# Mutating a nanobody against cysteine dioxygenase

The target was cysteine dioxygenase from Variovorax sp.

Target sequence: MTTADIERMNERFAKLHLGVGKFAITLHHFTGPDVGDPHDHPYPFTTTILAGGYVEEVWRRGKDGWSSRLVHREVGSSHRVGASSIHRIVALPQGECVTSVVWHAEGARRREPRFYRLRRGVMQSRRWDEPRFRKMPPRP

Starting nanobody, numbered sequentially along the chain: EVQLVESGGGLVQAGGSLRLSCVASGITLGDGLMAWYRQPPGNERDWVATIGGSFTFYADSVKGRFTVSRDNAKNTLYLQMNSLEPEDTATYYCWDGLDNIWGQGTLVTVSS

All structures and binding outcomes here were computational predictions, and none was measured in an experiment.

## T50P, F57W and N100D

The combination of T50P, F57W and N100D was worth a look, because it was predicted to impair binding severely. In the parent sequence's CDR2, T50 hydrogen-bonded to the backbone of target V90, and F57 lay against target V55, L70, H72, V90 and A91. N100, in CDR3, touched target V35.

The candidate had no reliable pose. Proline restricts the backbone, tryptophan needs more room and aspartate adds charge, but their effects could not be separated. The parent sequence was kept.

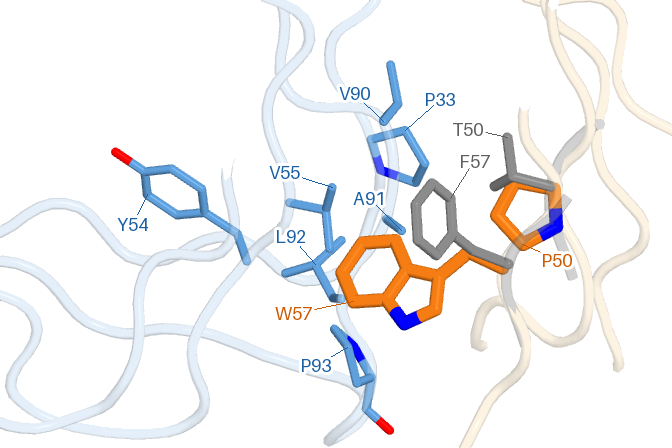
F57W and T50P laid onto the parent's pose near target V55, V90 and A91, with old side chains gray, new ones orange and target residues blue. Each close-up shows one of several predicted models, with close polar atoms joined by dashes; the text goes by what most predictions agree on, which may be fewer bonds.

## L33N, F55K and F57W

In this model, L33N, F55K and F57W together appeared to leave the binder far worse at binding the target. L33, in CDR1, had rested against target R88 and V90, while the binder's F55 and F57 both met target L70 and V90.

No dependable complex emerged. Putting polar side chains against a largely hydrophobic patch may have been costly, though the tryptophan could also have been responsible. None of these mutations was retained.

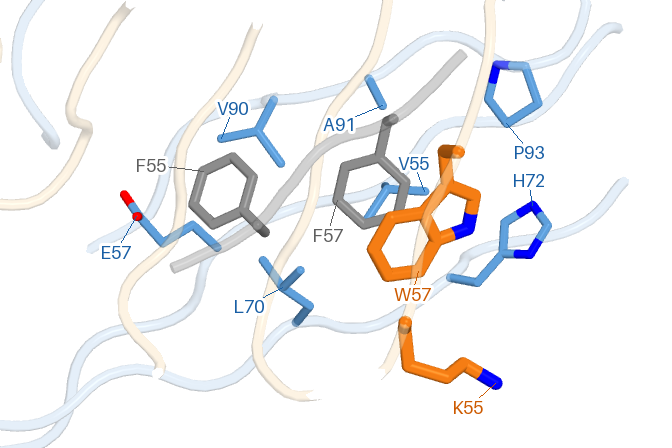
F57W and F55K near target V55, L70, H72 and V90.

## Y58W

For Y58W in the binder's CDR2, the predicted verdict was much weaker binding. The original tyrosine only grazed target P93, and the tryptophan candidate could not be placed with confidence. So marginal a contact did not explain the loss. Y58 stayed.

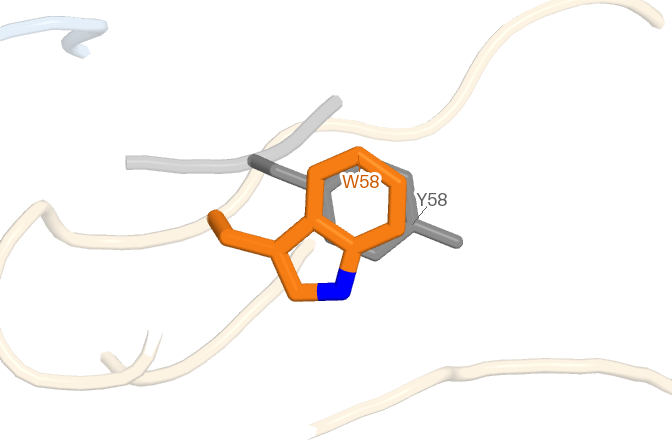
Y58W, with no target residue close enough to be drawn.

## N100T

Benchmarked against the parent sequence, the N100T candidate ranked far lower for predicted binding. The asparagine had touched V35 in a target loop, whereas threonine gave no settled pose. Threonine is shorter and branches next to the backbone, which may have suited this CDR3 site poorly. The mutation was dropped.

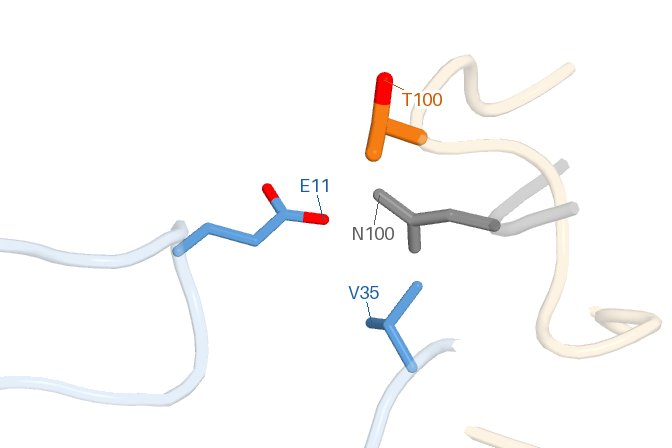
N100T laid onto the parent's pose near target E11 and V35.

## N100L

The N100L candidate probably bound the target better, according to the prediction. Leucine is close to asparagine in size but nonpolar, and it lay against target G36 and D37 instead of V35.

The pose shifted as well. In CDR3, the backbones of G97 and L98 gained hydrogen bonds to target R88 and R119 respectively, and D99 formed a salt bridge with R119. Meanwhile, the binder's L33 lost contact with target R88, and its F55 and F57 left target V90. The benefit plausibly came from this reseating of CDR3 as much as from leucine's own contacts. The candidate became the parent sequence.

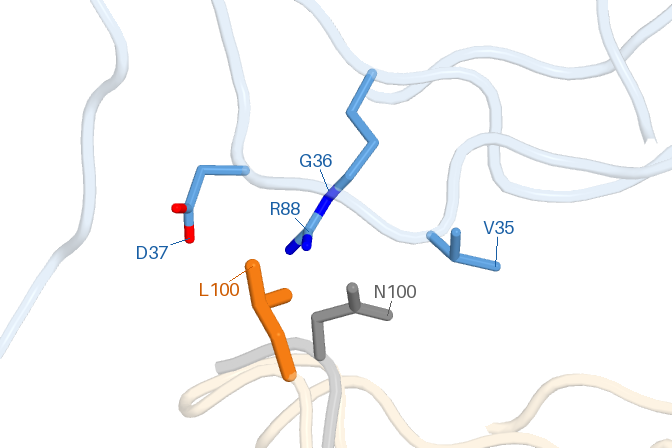
N100L near target V35, G36, D37 and R88, with the old binder laid onto the new pose.

## D99V

Against the target, D99V made for a much worse binder in the model. The CDR3 aspartate had paired with the positive charge of target R119, which valine cannot do, and the candidate lacked a credible pose. This suggested that the salt bridge helped anchor the loop. D99 was kept.

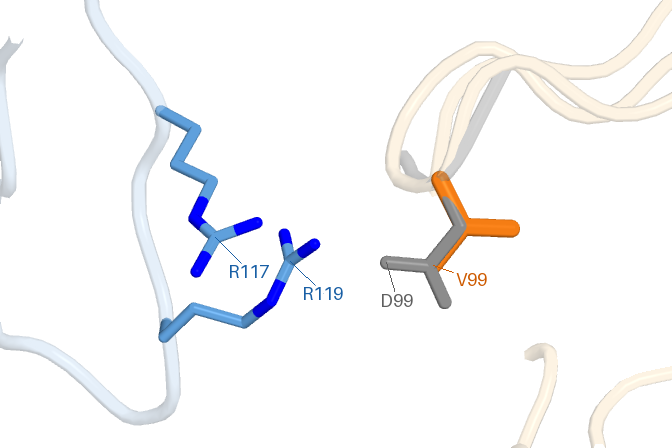
D99V laid onto the parent's pose near target R117 and R119.

## G52K

G52K was worth a look, because it was predicted to improve binding greatly. The CDR2 glycine had made no lasting contact with the target. Lysine reached its strands, forming a salt bridge with E57, hydrogen-bonding to S68 and lying against L70. Elsewhere, the binder's K63 replaced its D60 as hydrogen-bond partner to the backbone of target P93.

Lysine's long hydrocarbon stem and charged tip probably suited this surface, where nonpolar and polar groups sat side by side. G52K joined N100L in the parent sequence.

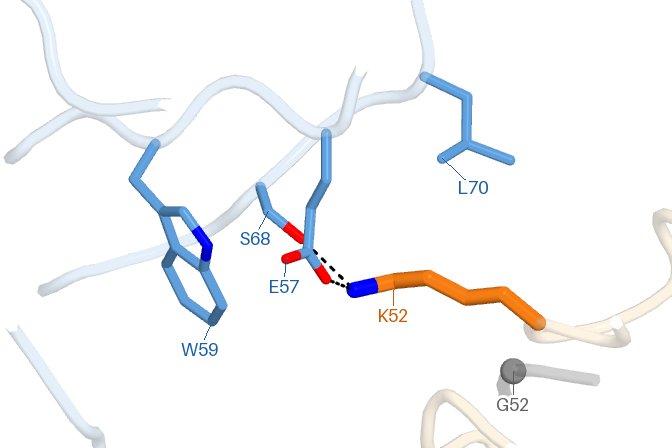
G52K near target E57, W59, S68 and L70.

## L100Y

In this model, L100Y appeared to leave the binder much worse at binding the target. Leucine had fitted against target G36 and D37. Tyrosine still touched D37 and added hydrogen bonds to D37 and R88, but no longer met G36.

Those bonds did not translate into a better prediction, perhaps because the ring fitted the loop poorly or because burying polar groups carries a cost. Leucine remained.

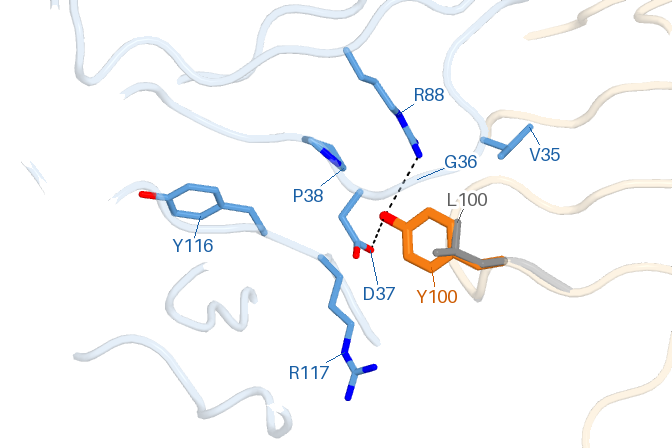
L100Y near target G36, D37 and R88.

## L100G

The computed verdict on L100G in the binder was sharply worsened binding. Without a side chain, position 100 lost its hold on target G36 and D37, and a new contact between binder D60 and target Q94 did not compensate. Lost packing and a more flexible CDR3 were both plausible causes. The parent sequence stood.

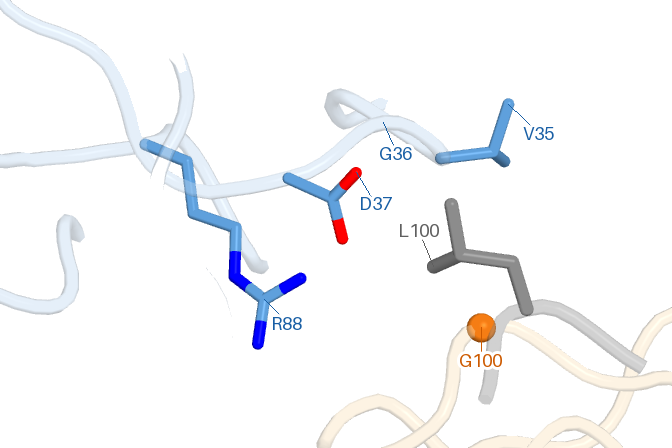
L100G near target V35, G36, D37 and R88.

## L100F

Compared with the parent sequence, the L100F candidate ranked far lower for modelled binding. Leucine's contacts with target G36 and D37 gave way to an uncertain pose. Phenylalanine is also hydrophobic, so the site seemed to depend on size and shape as well. The mutation was not adopted.

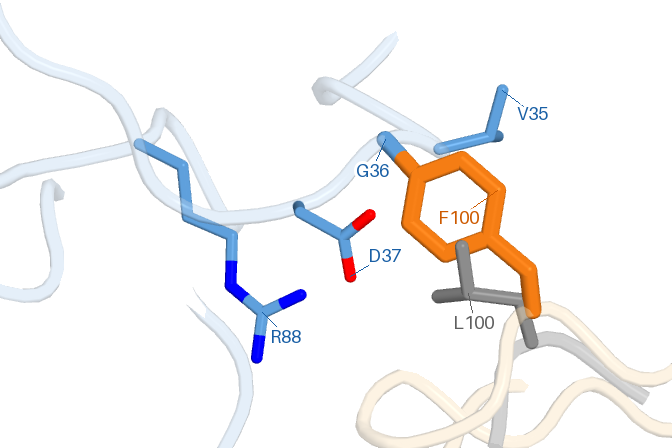
L100F near target V35, G36, D37 and R88.

## T50L, F55I and Y58N

The candidate carrying T50L, F55I and Y58N, all in CDR2, was predicted to bind the target better. L50 gave up threonine's hydrogen bond to the backbone of target V90 and instead nestled against V90 and A91. I55 only brushed target L70, where phenylalanine had sat more firmly. N58, like the tyrosine before it, hardly reached target P93.

Binder Y37 gained contact with target P33, and binder D60 took back the hydrogen bond to target P93 from K63. The binder's F57 left target A91. Its K52 settled against target S68 but lost the salt bridge to E57, so that pairing was apparently dispensable.

Leucine against nonpolar V90 and A91 was a reasonable explanation for the gain, but no mutation was tested alone. All three entered the parent sequence.

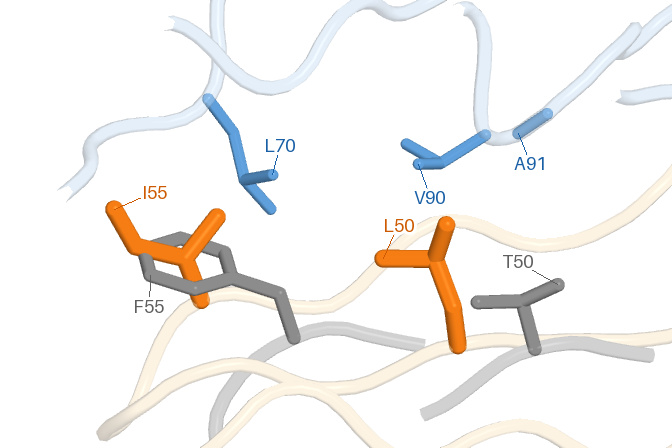
T50L and F55I near target L70, V90 and A91.

## L100F with the revised CDR2

On the updated parent sequence, L100F made for a far worse predicted binder. This time phenylalanine had a defined position, touching target G36 and D37 as leucine had, and also R88. These contacts did not account for the drop, although it agreed with the earlier signs that a ring fitted poorly here. L100 was retained.

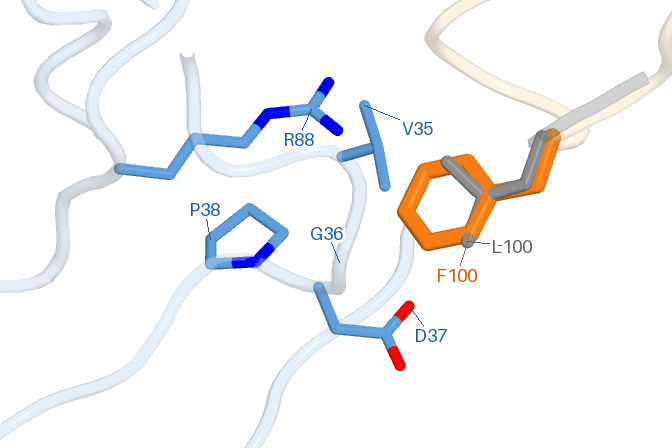
L100F near target G36, D37, P38 and R88.

## T28D

T28D was worth a look, because it left predicted binding about where it was. Neither threonine nor aspartate at this CDR1 position made a persistent contact with the target, so the added charge presumably had nothing to act on. The parent sequence was unchanged.

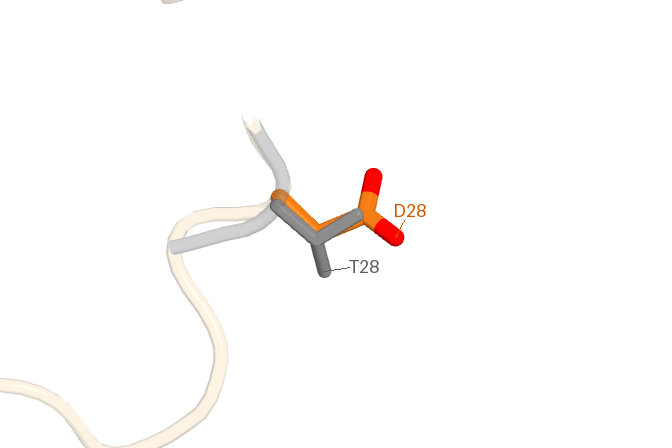
T28D, with no target residue near enough to be shown.

## L98F

In this model, L98F appeared to leave the binder no better or worse at binding the target. This CDR3 residue kept its backbone hydrogen bond to target R119, and the ring added contact with target L118. The position probably contributed mainly through its backbone, which either side chain could support. L98 stayed.

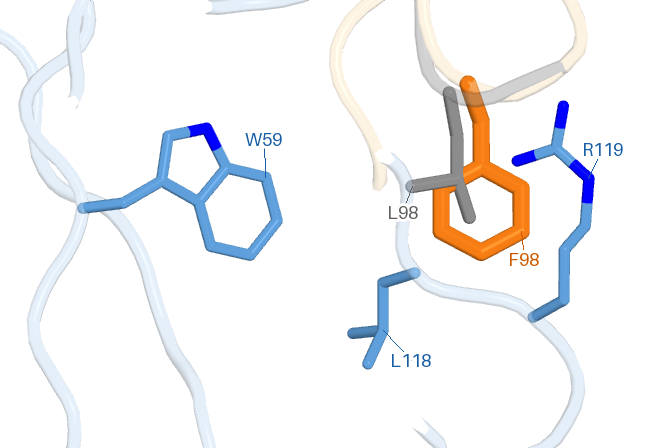
L98F near target W59, L118 and R119.

## F57L

For F57L in the binder, the predicted verdict was roughly steady binding. Leucine preserved the contacts with target V55 and H72 but lost the one with L70. Binder K52 gained a hydrogen bond to the backbone of target S68, while binder L50 slipped off target A91. A smaller hydrophobic side chain seemed sufficient here, but offered no clear advantage and was not carried forward.

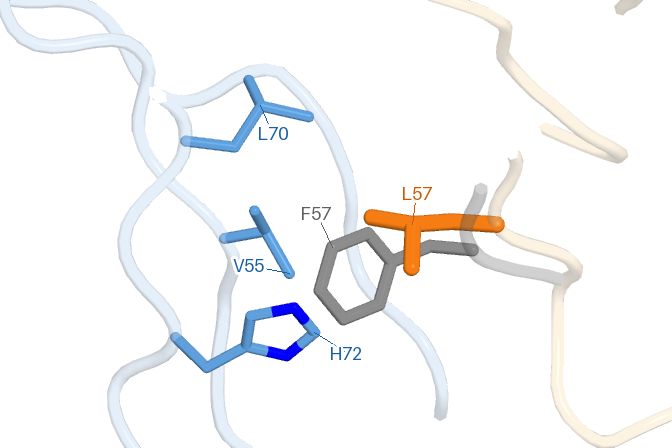
F57L near target V55, L70 and H72.

## The resulting design

The best design overall carried T50L, G52K, F55I, Y58N and N100L. It was predicted to bind far better than the starting nanobody, with a confidently modelled interface.

Final sequence: EVQLVESGGGLVQAGGSLRLSCVASGITLGDGLMAWYRQPPGNERDWVALIKGSITFNADSVKGRFTVSRDNAKNTLYLQMNSLEPEDTATYYCWDGLDLIWGQGTLVTVSS

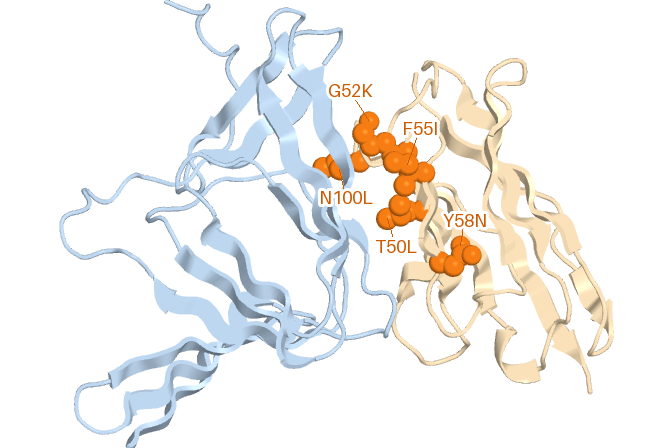
The final complex, with the target pale blue, the binder pale orange and side chains that differ from the start as orange spheres.

## What the predictions favored for this target

In CDR3, the predictions favored a medium-sized aliphatic side chain at position 100, against target G36 and D37. Leucine outperformed asparagine, while threonine, glycine and the aromatics phenylalanine and tyrosine fared badly. They also favored an acidic residue at 99, facing target R119, alongside backbone hydrogen bonds from binder positions 97 and 98 to target R88 and R119.

In CDR2, the preference was for lysine at 52, reaching target S68 and L70, and for phenylalanine or leucine at 57, against target V55 and H72. Leucine at 50 sat against target V90 and A91, although it was supported only in combination with I55 and N58.

The framework supplied contacts that were never tested by mutation. The binder's Y37, W47 and W102, with W95 from CDR3, covered target P33, V35, A91 and L92 between them. Binder E44 and D46 formed salt bridges with target R12, and binder D60 held target P93.

The predictions argued against valine at binder position 99, tryptophan at 58 and both combinations containing F57W. Extra contacts alone were a poor guide, since they left modelled binding unchanged at position 98 and accompanied large losses at position 100.